Client: The target is a putative beta-lactamase-inhibitor-like PepSY-like domain-containing protein from Psychroflexus.

Target sequence: MKKITLLLCAILVTLSSCSDDDDNTNQVLLTESEIPTAITTYVNTYFADNTIDRAVKDMDNNTIEYDIYLSGNFTLEFNADYEIIDIDGVTALPDSVIPPAILMYVNENYPQQFIKGWELEMDYQQVELNNNIEIEFTMTGEFIRVD

Starting nanobody, numbered sequentially: QVQLVESGGGLVQAGGSLRLSCAASGRIFRRRAMGWFRQAPGKEREIVGAISKSGGSTYYADSVRGRVTISRDYAQNTVYLQMNSLKPEDTAVYYCAANLDLFNLIEGYIDPNTYWGQGTQVTVSS

In silico complex, binder last:
Amino acid sequence: MKKITLLLCAILVTLSSCSDDDDNTNQVLLTESEIPTAITTYVNTYFADNTIDRAVKDMDNNTIEYDIYLSGNFTLEFNADYEIIDIDGVTALPDSVIPPAILMYVNENYPQQFIKGWELEMDYQQVELNNNIEIEFTMTGEFIRVD
Amino acid sequence: QVQLVESGGGLVQAGGSLRLSCAASGRIFRRRAMGWFRQAPGKEREIVGAISKSGGSTYYADSVRGRVTISRDYAQNTVYLQMNSLKPEDTAVYYCAANLDLFNLIEGYIDPNTYWGQGTQVTVSS
Repeated sequence: MKKITLLLCAILVTLSSCSDDDDNTNQVLLTESEIPTAITTYVNTYFADNTIDRAVKDMDNNTIEYDIYLSGNFTLEFNADYEIIDIDGVTALPDSVIPPAILMYVNENYPQQFIKGWELEMDYQQVELNNNIEIEFTMTGEFIRVD
Repeated sequence: QVQLVESGGGLVQAGGSLRLSCAASGRIFRRRAMGWFRQAPGKEREIVGAISKSGGSTYYADSVRGRVTISRDYAQNTVYLQMNSLKPEDTAVYYCAANLDLFNLIEGYIDPNTYWGQGTQVTVSS
């Protein structure tokens, strides 16, 4: 009990030293049971060796998004329909979350690099390599351009 | 390419104003919060303030409260830090940062995936 209180006091001291104008009213920290099952299924399927450290439901701008923070410094973002729309990492993303055509293109053209980010846009998808190069692909995985 | 480019630093007299700009590549501008940190000589880097991806939420450190305003320009992919009533204690290198989470910043935690600019010097003379 006192350890928990001391940890909370340390967090509160840090927060009070940093903030007079924070506005986080549209974000809700989810408990494990509040995380949509489609999202936990995705994590268990593609990030089986990682644990969920924090799950946040973001209700900003009349839209719902879910931000999932995993062990190993992976961050996942899901839309209101529980579809994955962004994957961000410090280390390589699992190959299984990258469409095979994209993975093949990157392996052939950037053999010294790895994919650390993937993002879904309206009509294309994009990867980020560890050297911060960004590459756009069609929804079927065909190369469009290097940004 | 993911890049953050700060500008607008310089020398200013105490009580003056300065506006810093951070031009960002498109992906990181729209995905998560962006913000400003500063580091004075011999001190640790500290948060100045941050703004949500939508622009609807802001966060400011107590040391600058009431004197700074963060804003975003989505057409130019730029985040601004307007600083007023500057004090010699504000002298520092100011860094733009992207891929932030306001919830983590409120708890005093900086994500390891944070993107940093090169920094711009602000010097406030007496």

Consultant: All structures and binding outcomes here are computer predictions, not measurements.

Client: What does Ser54Gly do in the binder's CDR2?

Consultant: Predicted affinity holds about level, and the starting design stays the parent. Serine hydrogen-bonds to target Asp60. In a shifted pose, glycine's backbone bonds to target Asp60 and Asn61, which may compensate for the missing hydroxyl.

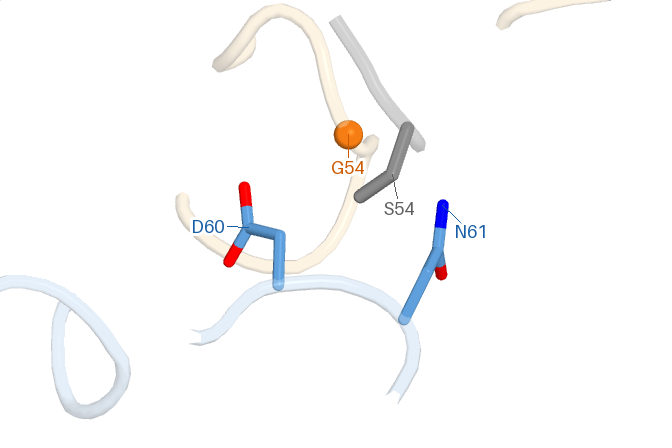
Ser54Gly beside target Asp60 and Asn61, with the old side chain gray, the new orange and target residues blue. Each close-up shows one of several predicted models, with close polar atoms joined by dashes; only those that persist from model to model count as bonds in the text.

Client: And Arg32Tyr/Phe103Gln?

Consultant: Predicted affinity falls sharply. In the parent, Arg32 in CDR1 rests on target Thr75, and Phe103 in CDR3 on target Leu29 and Arg54. The variant cannot be placed reliably; losing the charge, the hydrophobic ring or both could be responsible.

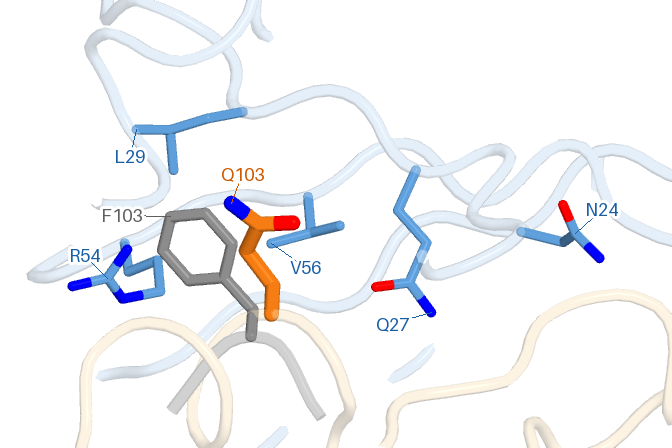
Phe103Gln near target Gln27, Leu29, Arg54 and Val56.

Client: What about Lys53Trp in CDR2?

Consultant: There is a large fall in predicted affinity. Lysine forms salt bridges with target Glu65 and Glu77, which a bulky, neutral indole cannot replace. That is the likely cause, though no dependable pose emerges.

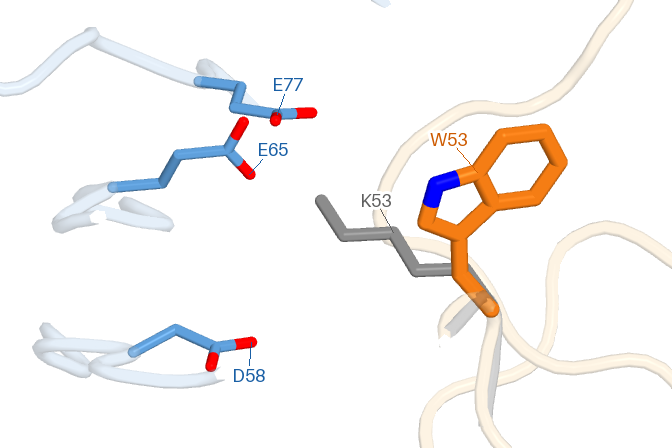
Lys53Trp overlaid on the parent's pose, near target Asp58, Glu65 and Glu77.

Client: How does Lys53His/Ile106Met fare?

Consultant: Predicted affinity falls steeply, and the binding pose is uncertain. Histidine, shorter and mostly uncharged, probably cannot hold those target glutamates. Binder Ile106 in CDR3 has no stable contact in the parent, but its share cannot be separated.

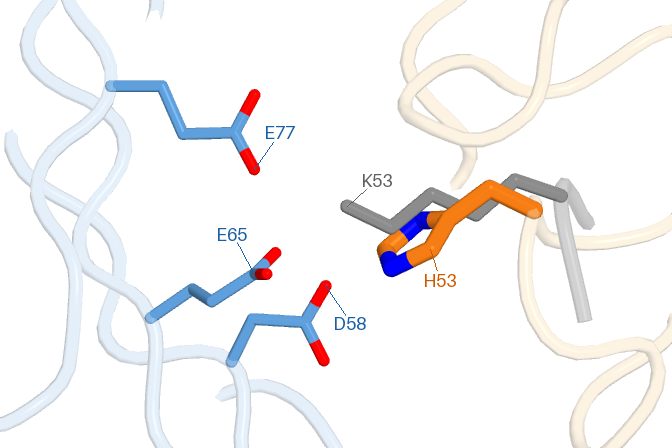
Lys53His with target Asp58, Glu65 and Glu77.

Client: What follows from Arg31Met in CDR1?

Consultant: Predicted affinity falls. Arginine pairs with target Asp86 and Glu119. Methionine is flexible but neutral, so lost charge is a plausible explanation, although the new contacts are unresolved.

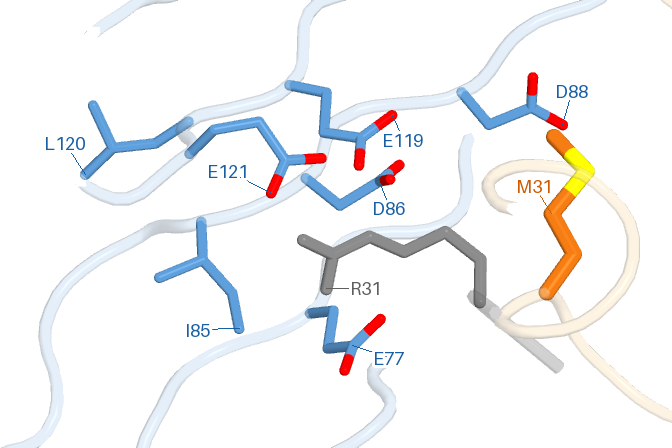
Arg31Met near target Asp86, Asp88 and Glu119.

Client: And Asp101Asn/Ile110Asp in CDR3?

Consultant: Predicted affinity rises greatly, making this the parent. Binder residue 101 gives up its salt bridge to target Arg54 but keeps its hydrogen bond to target Tyr69. Binder Asp110 only grazes that arginine, where isoleucine had no lasting contact. The pose shifts, and binder Arg32 gains salt bridges to target Asp86 and Asp88. This rearrangement may explain the gain, but neither edit can be credited alone.

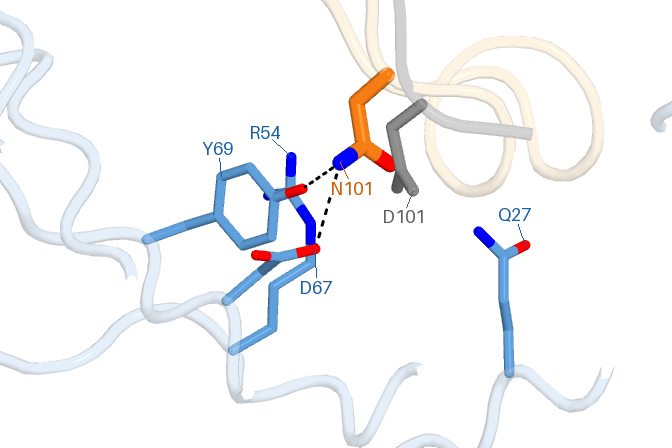
Asp101Asn among target Arg54, Asp67 and Tyr69.

Client: What happens with Arg30Ala/Ile106Ser?

Consultant: Predicted affinity falls heavily, with no trustworthy pose. In CDR1, alanine cannot reproduce arginine's salt bridge to target Glu121 or hydrogen bond to target Tyr124. Binder Ile106 has no regular target partner, yet its replacement could also matter.

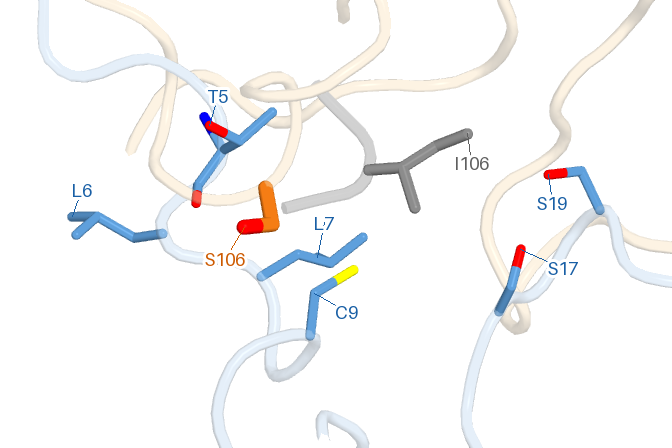
Ile106Ser overlaid on the parent's pose, near target Leu6, Leu7 and Cys9.

Client: How about Asn113Leu in CDR3?

Consultant: This step brings a large fall in predicted affinity. Asparagine hydrogen-bonds to target Asp88 and the backbone of target Gly89. Leucine lies against the same patch in a shifted pose, suggesting that packing cannot substitute for those bonds.

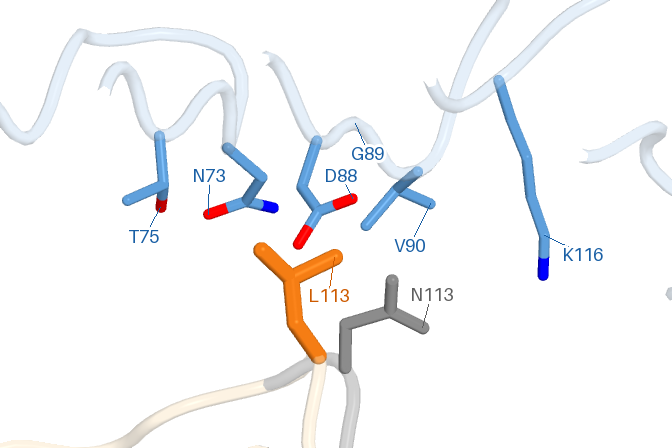
Asn113Leu beside target Asp88, Gly89 and Val90.

Client: And Gly56Asn/Asp110Glu?

Consultant: Predicted affinity falls. In CDR2, residue 56 only brushes the target's Asp60 loop before and after, while binder Glu110 gains a backbone hydrogen bond to target Arg54. The pose moves and binder Arg31 loses a salt bridge to target Glu128. The local contacts do not explain the fall.

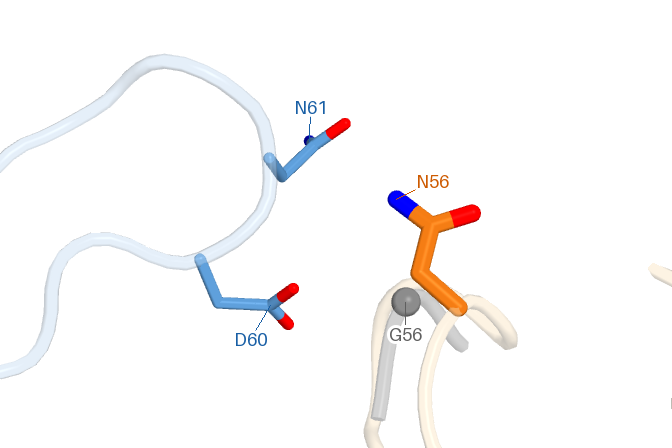
Gly56Asn next to target Asp60 and Asn61.

Client: What does Phe103Leu do?

Consultant: Predicted affinity rises, and the edit joins the parent. Leucine keeps the backbone hydrogen bond to target Gln27 and the packing against target Gln27, Leu29 and Val56, adding Val28. A branched side chain may fit these strands better than a flat ring, though contacts also change elsewhere as the pose shifts.

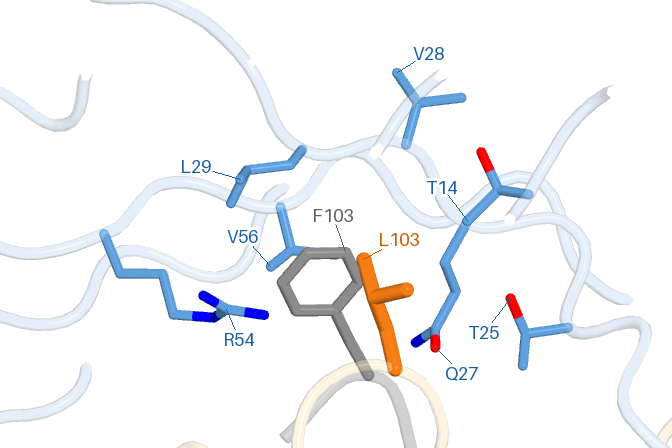
Phe103Leu against target Gln27, Val28, Leu29 and Val56.

Client: What about Arg31Trp?

Consultant: Predicted affinity falls a long way. The parent's arginine forms a salt bridge with target Glu119 and a hydrogen bond to the backbone of target Leu120. Tryptophan, like methionine, yields no reliable pose, again suggesting a need for positive charge.

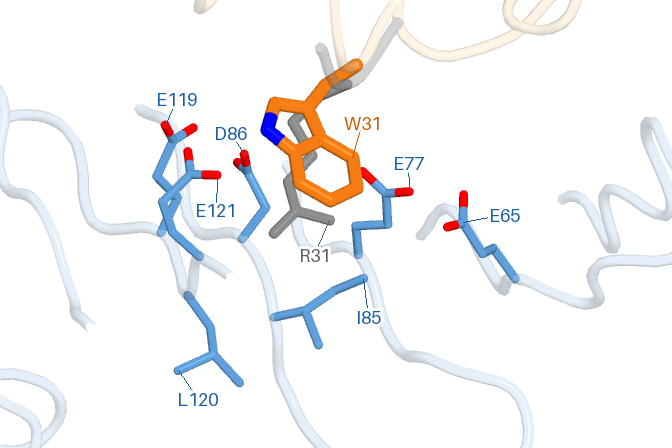
Arg31Trp near target Glu119, Leu120 and Glu121.

Client: And Leu103Phe/Tyr109Ile?

Consultant: The fall in predicted affinity is large. The restored phenylalanine lacks leucine's backbone bond to target Gln27 and its contact with target Leu29. Further along CDR3, isoleucine loses tyrosine's packing against target Arg54 and Tyr69. Reversing the leucine edit should cost only what it gained, so Tyr109Ile probably contributes.

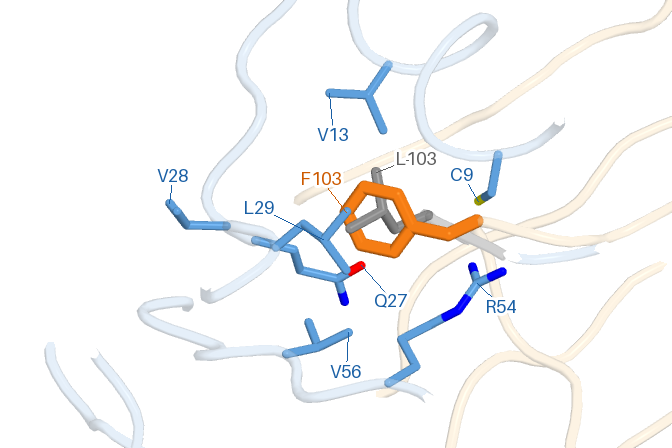
Leu103Phe with target Cys9, Gln27, Val28 and Val56.

Client: How does Leu103Val/Tyr109Leu compare?

Consultant: Predicted affinity falls far below the parent's. The shorter valine still touches target Gln27 and Val56 but loses Val28, Leu29 and the backbone bond. Binder Leu109 finds no consistent partner, and the pose shifts. Reduced packing at either position could be responsible.

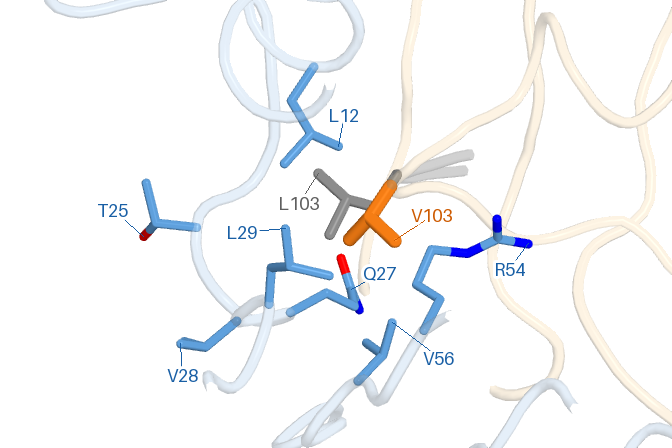
Leu103Val near target Gln27, Val28, Leu29 and Val56.

Client: What comes of Ser54Leu?

Consultant: Predicted affinity falls. Leucine keeps the backbone bond to target Asp60 and touches target Thr63, but lacks serine's side-chain hydrogen bond. Since glycine is tolerated in the starting design, bulk may matter more than the missing hydroxyl. The binder's N-terminus also loses contacts.

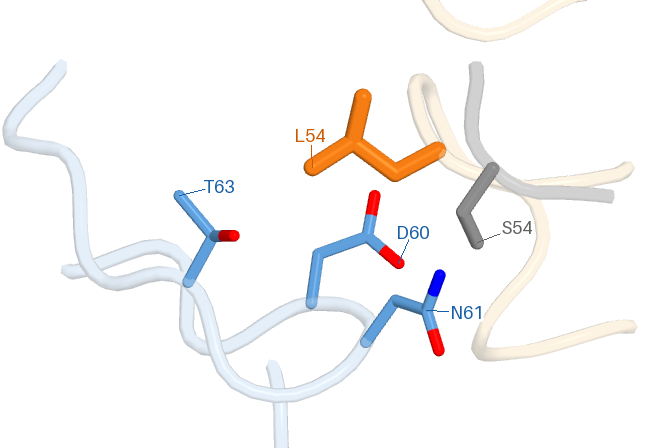
Ser54Leu beside target Asp60, Asn61 and Thr63.

Client: And Gly26Lys/Asp111Glu?

Consultant: Predicted affinity falls sharply. In CDR1, glycine skims target Glu134, whereas lysine bonds to target Tyr124 and pairs with target Glu136. In CDR3, residue 111 loses its faint contact with target Tyr69. The pose shifts, and binder Gln1 and Val2 lose backbone bonds to target Asp147 and Asn132, perhaps outweighing the new salt bridge.

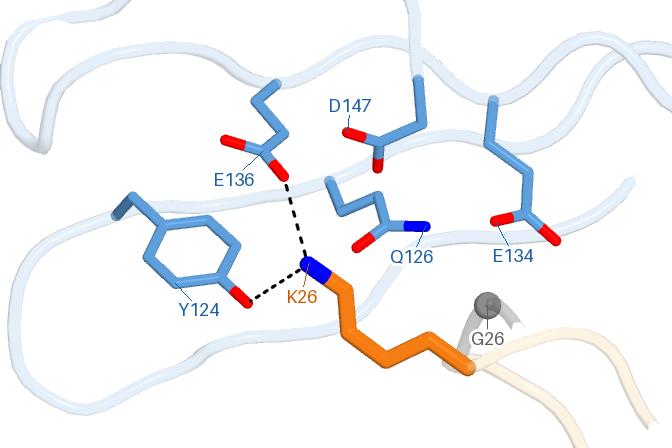
Gly26Lys near target Tyr124, Glu134 and Glu136.

Client: What does Lys53Arg do?

Consultant: It produces a steep fall in predicted affinity. Arginine keeps the salt bridge to target Glu65 but trades target Glu77 for Asp58, while the binder's N-terminal backbone bonds disappear. Charge alone seems insufficient; lysine's compact amine may suit the glutamates better.

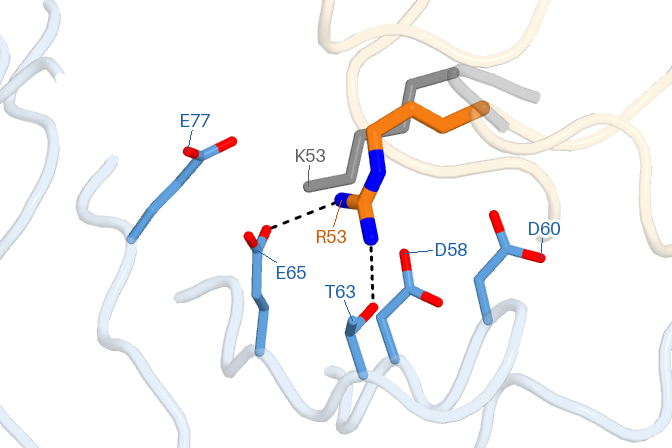
Lys53Arg among target Asp58, Asp60, Glu65 and Glu77.

Client: How about Ser52Arg in CDR2?

Consultant: Predicted affinity falls greatly. Serine's hydrogen bond to target Asp60 gives way to salt bridges with target Asp58 and Asp60, but binder Asn113 loses its hold on target Gly89 and Val90. Accommodating the long side chain may disturb CDR3's fit.

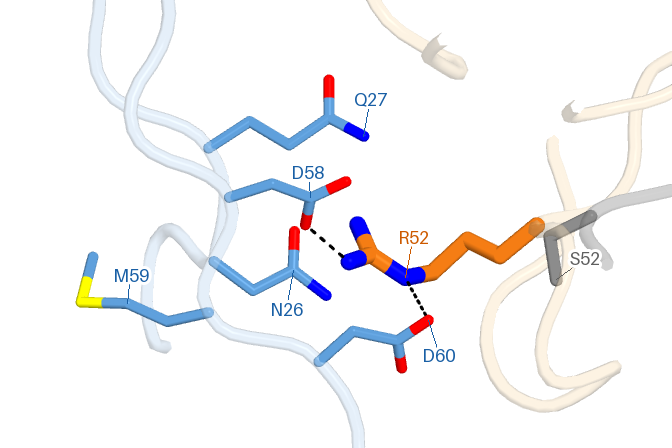
Ser52Arg with target Gln27, Asp58 and Asp60.

Client: And Tyr109Asp?

Consultant: Predicted affinity falls heavily. Packing against target Arg54 and Tyr69 vanishes, the pose shifts, and binder Arg31 loses its salt bridge to target Glu119. Aspartate, isoleucine and leucine all fail to keep contact here, suggesting that tyrosine's reach and aromatic face matter.

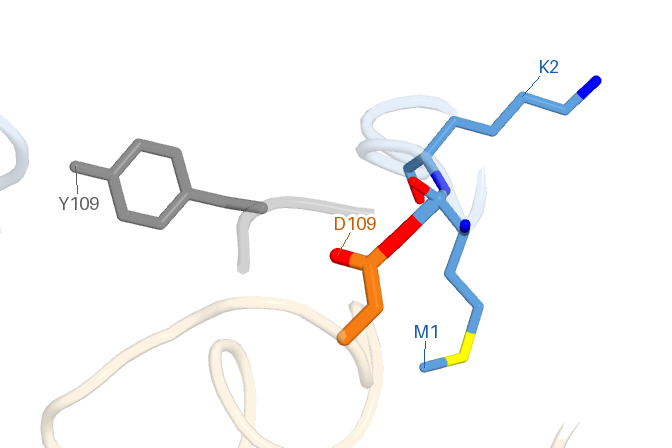
Tyr109Asp with the parent overlaid on the new pose, showing target Met1 and Lys2.

Client: Which design is best overall?

Consultant: The one carrying Asp101Asn/Phe103Leu/Ile110Asp, with a confidently modelled interface and predicted affinity far above the start.

Its sequence: QVQLVESGGGLVQAGGSLRLSCAASGRIFRRRAMGWFRQAPGKEREIVGAISKSGGSTYYADSVRGRVTISRDYAQNTVYLQMNSLKPEDTAVYYCAANLNLLNLIEGYDDPNTYWGQGTQVTVSS

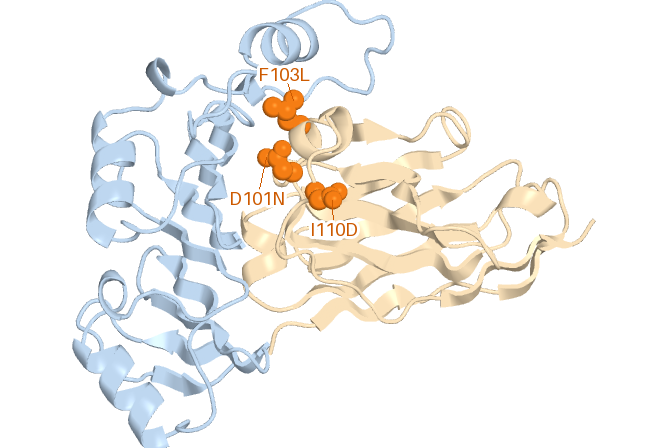
The final complex, with the target pale blue, the binder pale orange and the side chains changed by Asp101Asn/Phe103Leu/Ile110Asp as orange spheres.

Client: What does this target want from a binder?

Consultant: The predictions favor precisely placed positive charge against its acidic surface. Binder arginines 27, 30, 31 and 32 meet the patch around target Asp86 and Glu119, while binder Lys53 spans target Glu65 and Glu77. Small residues at binder positions 52 and 54 suit the target's Asp60 loop.

In CDR3, they favor Leu103 against target Val28, Leu29 and Val56, aromatic Tyr109 against target Arg54 and Tyr69, and polar Asn113 bonding to target Asp88. Binder Asn101 and Asp110 are supported as a pair.

They argue against removing CDR1's arginines, replacing binder Lys53 even with arginine, enlarging binder Ser52 or Ser54, or trading binder Asn113's hydrogen bonds for hydrophobic bulk. A new salt bridge is no guarantee of higher predicted affinity when contacts elsewhere, including those at the binder's N-terminus, are lost.